Designing a nanobody against a PilZ domain-containing response regulator

The target was a PilZ domain-containing response regulator from Geobacteraceae, possibly a single domain of it: MAYPKIMLVDDTRLILELEKSFLKLSHVDVVTAGNGAEALELIRKDPPDLIFMDMHMPVMDGIACCTELKADPFLCGIPVVMLTTAGKEEDRELAKAAGCDNFLTKPVDRRLFLDLARKYTNAVDRREQRLPCRLPALFLVGKAPAAGLVLDIGDGGVFVATKERLLLHQRLRLALYLEGERPVLLELKGWAAWLNEEGKRVHSSLPAGFGMEFLELGEEESAALKSYLASLRPEEPSAS

The starting nanobody, numbered sequentially rather than by an antibody scheme, was: EVQLVESGGGLVQAGGSLRLSCVASGINISTSAMAWYRQPPGNERDWVATIFFELILYADSVKGRFTVSRDNAKNTLYLQMNSLEPEDTATYYCWDKFGDIWGQGTLVTVSS

Computed backbone of the complex, before any changes:
Amino acid sequence: MAYPKIMLVDDTRLILELEKSFLKLSHVDVVTAGNGAEALELIRKDPPDLIFMDMHMPVMDGIACCTELKADPFLCGIPVVMLTTAGKEEDRELAKAAGCDNFLTKPVDRRLFLDLARKYTNAVDRREQRLPCRLPALFLVGKAPAAGLVLDIGDGGVFVATKERLLLHQRLRLALYLEGERPVLLELKGWAAWLNEEGKRVHSSLPAGFGMEFLELGEEESAALKSYLASLRPEEPSAS
Amino acid sequence: EVQLVESGGGLVQAGGSLRLSCVASGINISTSAMAWYRQPPGNERDWVATIFFELILYADSVKGRFTVSRDNAKNTLYLQMNSLEPEDTATYYCWDKFGDIWGQGTLVTVSS
Repeated sequence: MAYPKIMLVDDTRLILELEKSFLKLSHVDVVTAGNGAEALELIRKDPPDLIFMDMHMPVMDGIACCTELKADPFLCGIPVVMLTTAGKEEDRELAKAAGCDNFLTKPVDRRLFLDLARKYTNAVDRREQRLPCRLPALFLVGKAPAAGLVLDIGDGGVFVATKERLLLHQRLRLALYLEGERPVLLELKGWAAWLNEEGKRVHSSLPAGFGMEFLELGEEESAALKSYLASLRPEEPSAS
Repeated sequence: EVQLVESGGGLVQAGGSLRLSCVASGINISTSAMAWYRQPPGNERDWVATIFFELILYADSVKGRFTVSRDNAKNTLYLQMNSLEPEDTATYYCWDKFGDIWGQGTLVTVSS
């Protein structure tokens, strides 16, 4: 089972390294290309799930590359986010005419970059939407019971610290007790969206464990999670 | 030294009840994941239930009939077994998952 693939296309190495750094904590494979021609060669061999494409590049620019991708019936479904220059409406019109799916204005802002990436793949880092906690958890991997600690929690997932070995994308059921003003026992379904294995840590500040993405939250579960997350955030200051 | 000692096993008629105890020493059961397993004659050990803080999970075969509880002051884990069936005949073991420590087991025989 492979991670989703994100392609970054830019002729400026510094920009590629910056964008790669934004994806450092995400569970995606990253490929890069220095121009549209190189990108097309790589795309035809192994299509990515999402492309961030700089508009102005030597050899083959982003407009020409996007136009060719969108004309190909096997590749036209790949989302393309075009990197454009602020204040150049002409460039936005050209990008739109080429069929790009969205835009990102330079200079590239980390938050906006990740927001757009999340729109097209759930594997992108959601830690900024997660709050720290320490909640005991029990989970079933198949029929085998296991225990761990939830160390961060959001409306779509948790990180579970555990010595149990899981496989990437392994389905599981997890029992979690949300303490607080209105305590509730939740049973959640989901899968191991990423692994933080002993010796192969994706996040060096977290212990061995896995990131779980929730599957099909009901209204009651969603409401309980939202209430719990609100209880972890500081109250809006009115007298600080 | 960590030690787990099960007790409360015995012979009981089908439909009856038993309560098993597991007294722990050398660990604090309130912060560990504690489990009950059983080994039917001639078979492998089967998971029965696990308790970790407020969380309890049961094997499907015992849901609604068995209840796990603990007394933290006595450092003791319990298994209340109701509506016993001959298929529940087994040696029952207490297990400390984090320490990987097993008790010696207590035999439960359910007669028809």

Every structure and every effect on binding described here came from computation, not experiment.

1. The starting design received F52V and L57F in CDR2. F52 had touched target P136, L138 and A147, and L57 had touched target L138 and L140. The modelled interface deteriorated, and the pair was dropped. No reliable binding arrangement emerged, though a small valine may have left the space under the former ring unfilled.

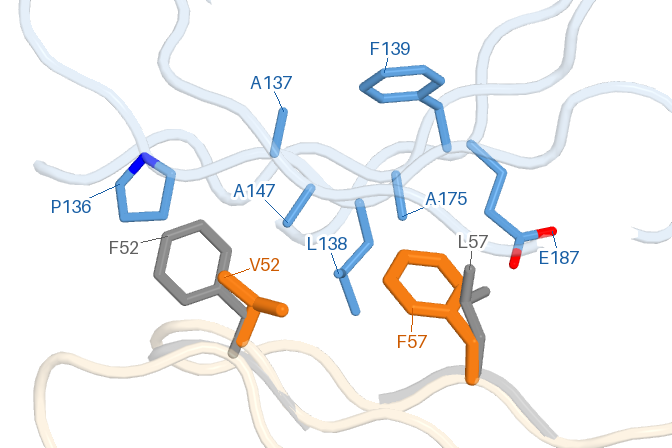
F52V and L57F overlaid on the earlier pose near target P136, L138 and A147, with old side chains gray, new ones orange and target residues blue. Here and below, any dashes link polar atoms that lie close in one sampled model; some don't hold up in repeat predictions, and the text doesn't count them.

2. T50K and L55V also altered CDR2. T50 had rested against target L138, while L55 had covered target P136 to L138 and A175 to Y177. These mutations were predicted to impair binding and were not kept. The complex could not be modelled with confidence. Placing a charge beside a leucine or shortening a well-packed side chain could each have been costly.

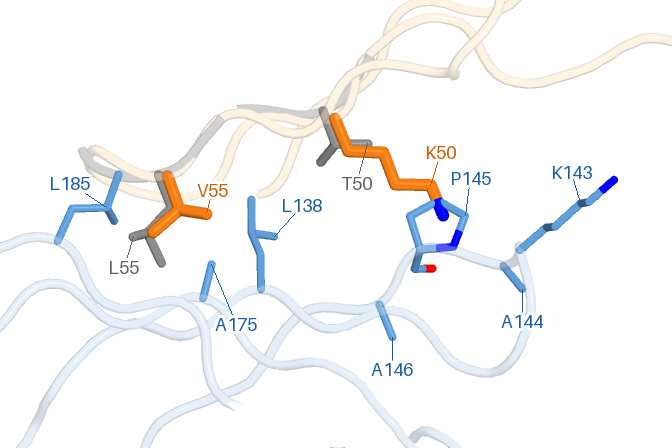
T50K and L55V overlaid on the earlier pose near target L138, P145 and A175.

3. T50V was combined with K97W in CDR3. T50 had contacted target L138, and K97 had touched target A146 and formed a salt bridge with target E164. Predicted binding was essentially unchanged, so the starting design stayed. In a shifted pose, V50 met target L138 and P145, and W97 lay across target L138 and P145 to A147. Added nonpolar contact perhaps offset the lost salt bridge.

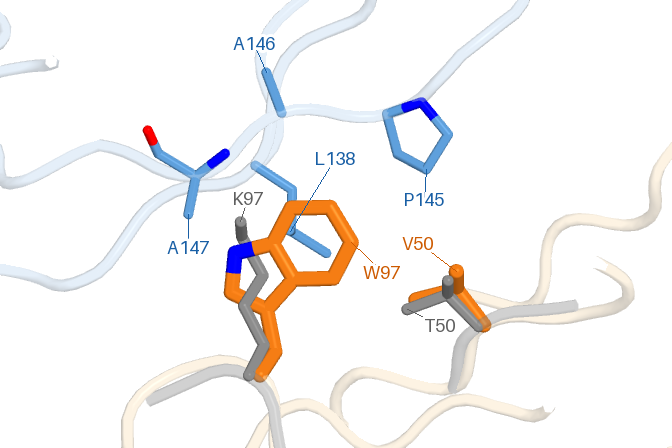
T50V and K97W with target L138 and P145 to A147, the old binder overlaid on the new pose.

4. F52K and L57D put charges into CDR2, replacing residues that had both touched target L138. The pair was expected to hurt binding and was discarded. The binder's placement was uncertain, but charged groups probably suited this nonpolar surface poorly, since burying them means stripping away water.

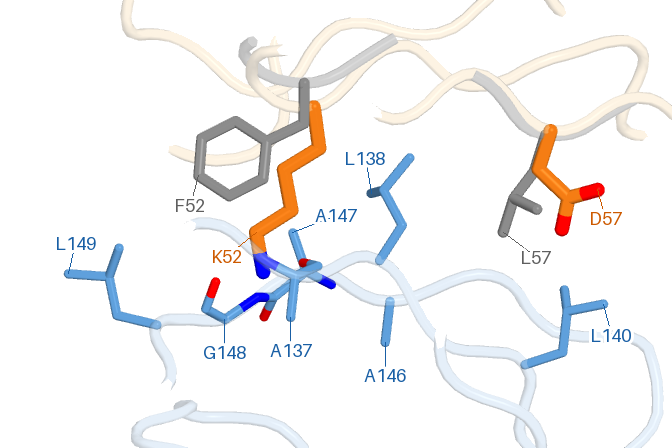
F52K and L57D overlaid on the earlier pose near target L138, L140 and A147.

5. F53K in CDR2 came with K97Q. F53 had touched target P136, and K97 had contacted target A146 and E164. The modelled interface improved greatly, making this the best design so far. K53 still touched target P136. Q97 gave up the salt bridge but lay against target A146 and A147, hydrogen bonding to the backbone of A147. An amide can pair with exposed backbone, which may have helped, although neither mutation was tested alone.

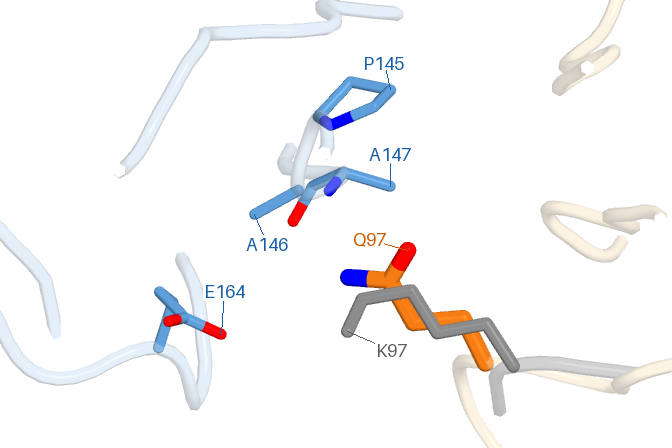
K97Q with target P145, A146, A147 and E164.

6. S32K in CDR1 and F52W were added to design 5. S32 had made no lasting target contact, while F52 had touched target P136, L138 and A147. The pair was predicted to stabilize the complex and was carried forward. K32 also made no lasting contact. The pose shifted, and W52 spanned target P136 to L138, A175 to Y177 and L185, with binder K53 now against target Y177. The larger ring plausibly covered these strands better, though a contribution from K32 could not be excluded.

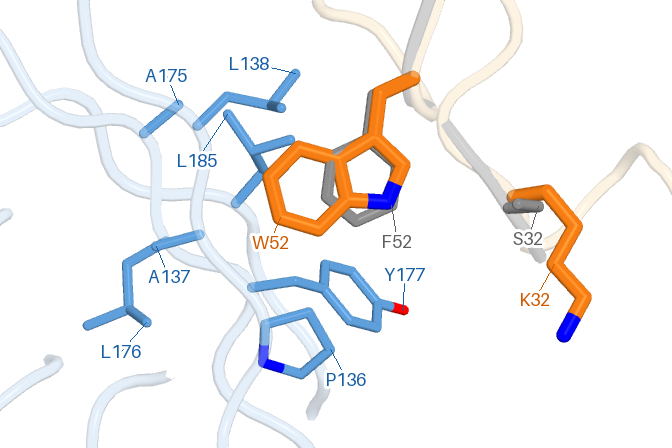
F52W and S32K with target P136 to L138, A175 to Y177 and L185, the old binder overlaid on the new pose.

7. K53I and Q97M were introduced into design 6. K53 had lain along target Y177 and L185. Q97 had touched target L138 and A147, and in this pose its hydrogen bond went to the backbone of target P145. Predicted binding was sharply reduced, and both were rejected. No dependable pose was found. Methionine could not have reproduced the amide's hydrogen bond, which offered one possible reason.

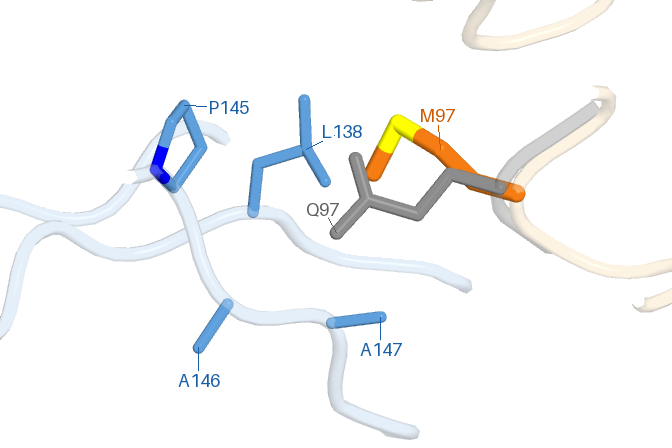
Q97M overlaid on the earlier pose near target L138, P145 and A147.

8. L57F was paired with F98S in CDR3. L57 had touched target P145, and F98 had covered target P136 to L138 and A147. The pair was predicted to destabilize the complex severely, so design 6 remained. The model settled on no clear arrangement, perhaps because serine was too small and polar to replace the ring.

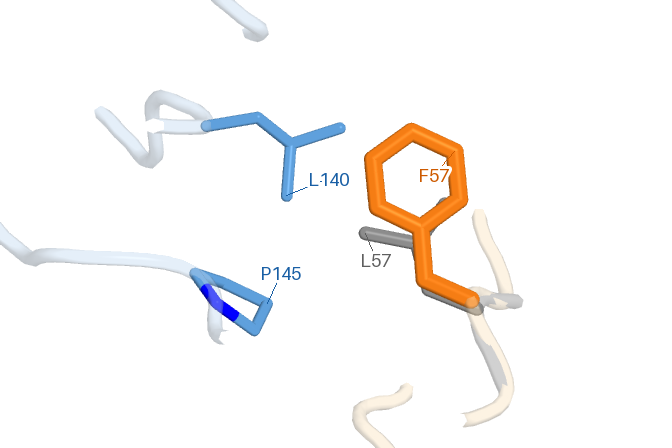
L57F overlaid on the earlier pose near target L140 and P145.

9. T50M and F98I both introduced aliphatic side chains. T50 had only grazed target L138 and P145, whereas F98 had sat on the patch around target L138. The modelled interface deteriorated markedly, and neither was retained. The pose was again uncertain. Branched isoleucine may have fitted less well than a flat ring, or the longer methionine may have lacked room.

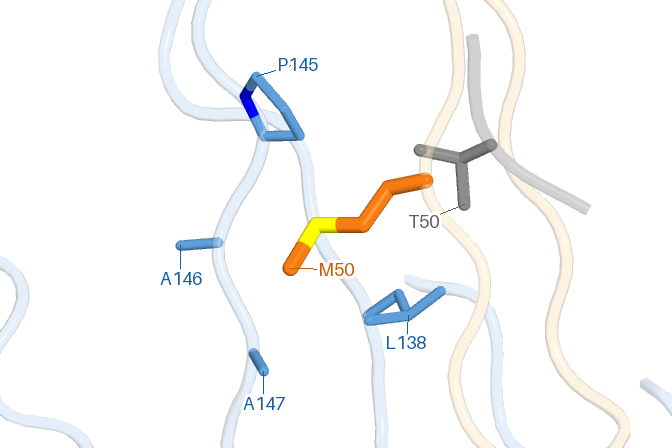
T50M with target L138 and P145 to A147.

10. K53L and Q97M replaced the lysine beside target Y177 and L185 and the glutamine bonded to target P145. This was expected to hurt binding badly, and design 6 stood. No trustworthy pose resulted. As in design 7, both polar ends had been removed together, so the loss could not be assigned to either position.

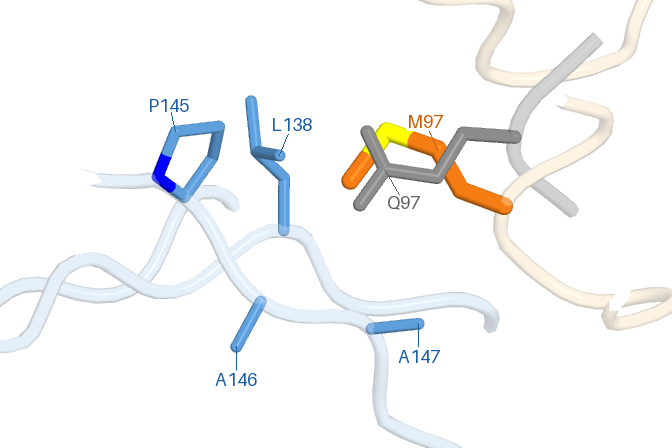
Q97M with target L138 and P145 to A147.

11. L55V accompanied F98N. L55 had touched target L185, and F98 had covered target P136 to L138 and A147. The mutations were predicted to impair binding strongly and were set aside. The binder shifted, bringing V55 against target P136 to L138 and A175, while N98 made no stable contact. The valine's new packing apparently did not make up for the missing ring.

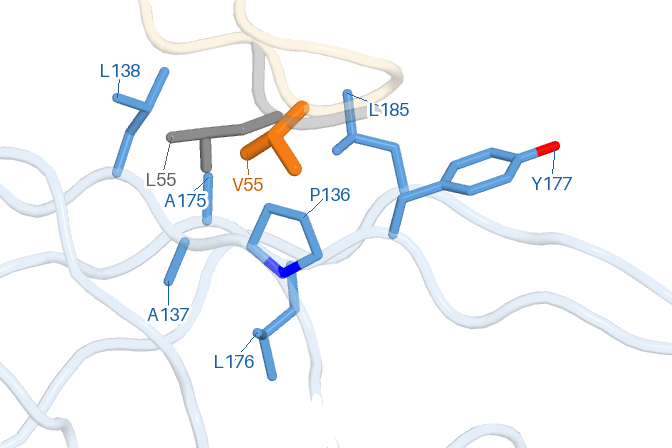
L55V with target P136 to L138 and A175, the old binder overlaid on the new pose.

12. A33L in CDR1 was combined with F98M. Both original residues had touched target L138, with F98 also reaching target P136, A137 and A147. Predicted binding was reduced, so the pair was not adopted. L33 still met target L138, but M98 retained only target P136, and binder W52 and K53 lost target L185. New hydrogen bonds from binder W52 and E54 to target Y177 seemingly did not compensate for the thinner packing.

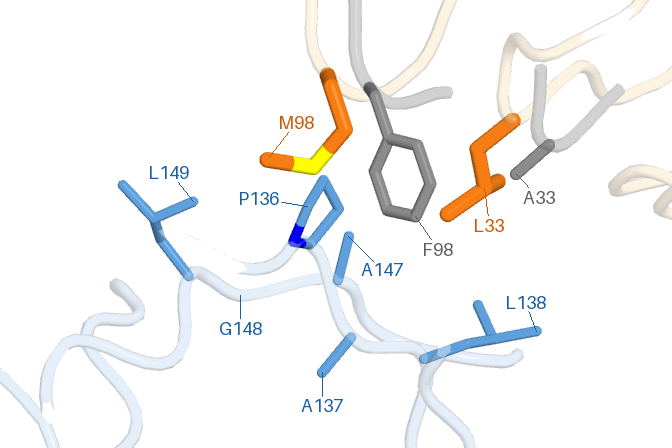
A33L and F98M with target P136 to L138 and A147.

13. K53R and L55N changed neighbouring CDR2 positions. Both old residues had touched target L185, and K53 had also touched target Y177. The modelled interface deteriorated greatly, leaving design 6 in place. R53 contacted target Y177 and P183, while N55 only brushed target Y177, L185 and E187. Binder W52 also lost target L185, so uncovering that leucine was a plausible cause.

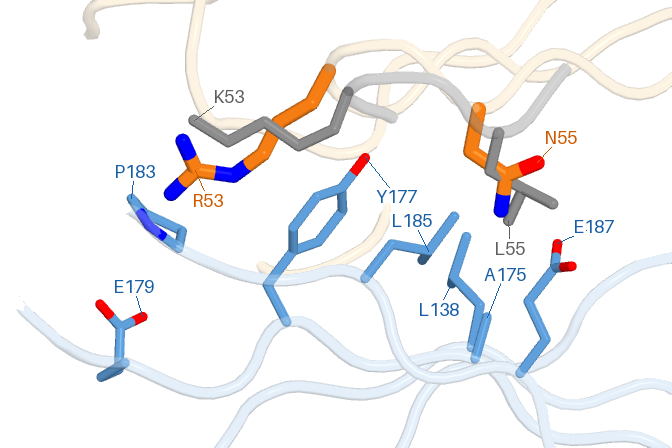
K53R and L55N with target Y177, P183, L185 and E187.

14. A33N and F98L replaced residues that had shared target L138. The pair was predicted to destabilize the complex substantially and was dropped. No convincing pose was obtained. A polar amide beside the target leucine, the missing aromatic ring, or both may have been responsible.

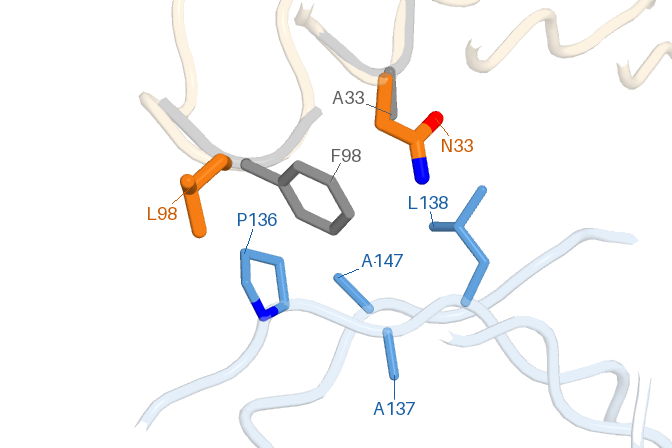
A33N and F98L overlaid on the earlier pose near target P136 to L138 and A147.

Design 6 was the best overall, carrying S32K, F52W, F53K and K97Q. Its interface was confidently modelled, and its predicted binding was much improved over the start.

Its sequence was: EVQLVESGGGLVQAGGSLRLSCVASGINISTKAMAWYRQPPGNERDWVATIWKELILYADSVKGRFTVSRDNAKNTLYLQMNSLEPEDTATYYCWDQFGDIWGQGTLVTVSS

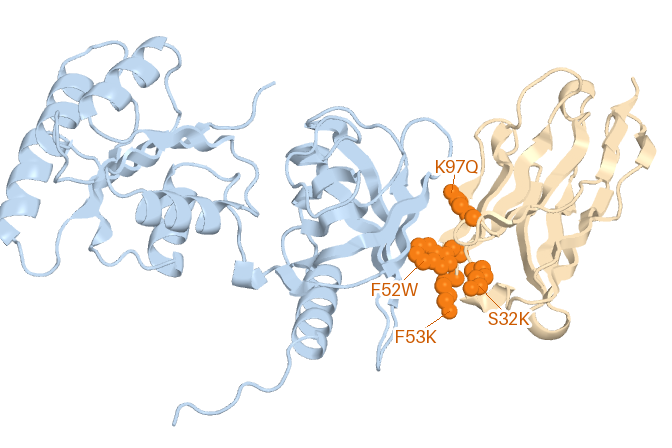
The final complex, with the target pale blue, the binder pale orange and side chains that differ from the start as orange spheres.

The predictions favored aromatic coverage of the target's nonpolar strands around L138. Binder W52 spanned target P136 to L138, A175 to Y177 and L185, while binder F98 covered target P136 to L138 and A147. They also favored glutamine at binder position 97 for a backbone hydrogen bond, and lysine at 53 and leucine at 55 against target L185. A small alanine at binder position 33 met target L138, and binder W47 and L57 contacted the target's loop at P145.

The changes to avoid were nonaromatic residues at binder positions 52 and 98, long side chains at 50, shorter ones at 55, phenylalanine or aspartate at 57, and aliphatic residues at 53 and 97 together. Because every mutation was tested in a pair, these preferences remained inferences about individual positions.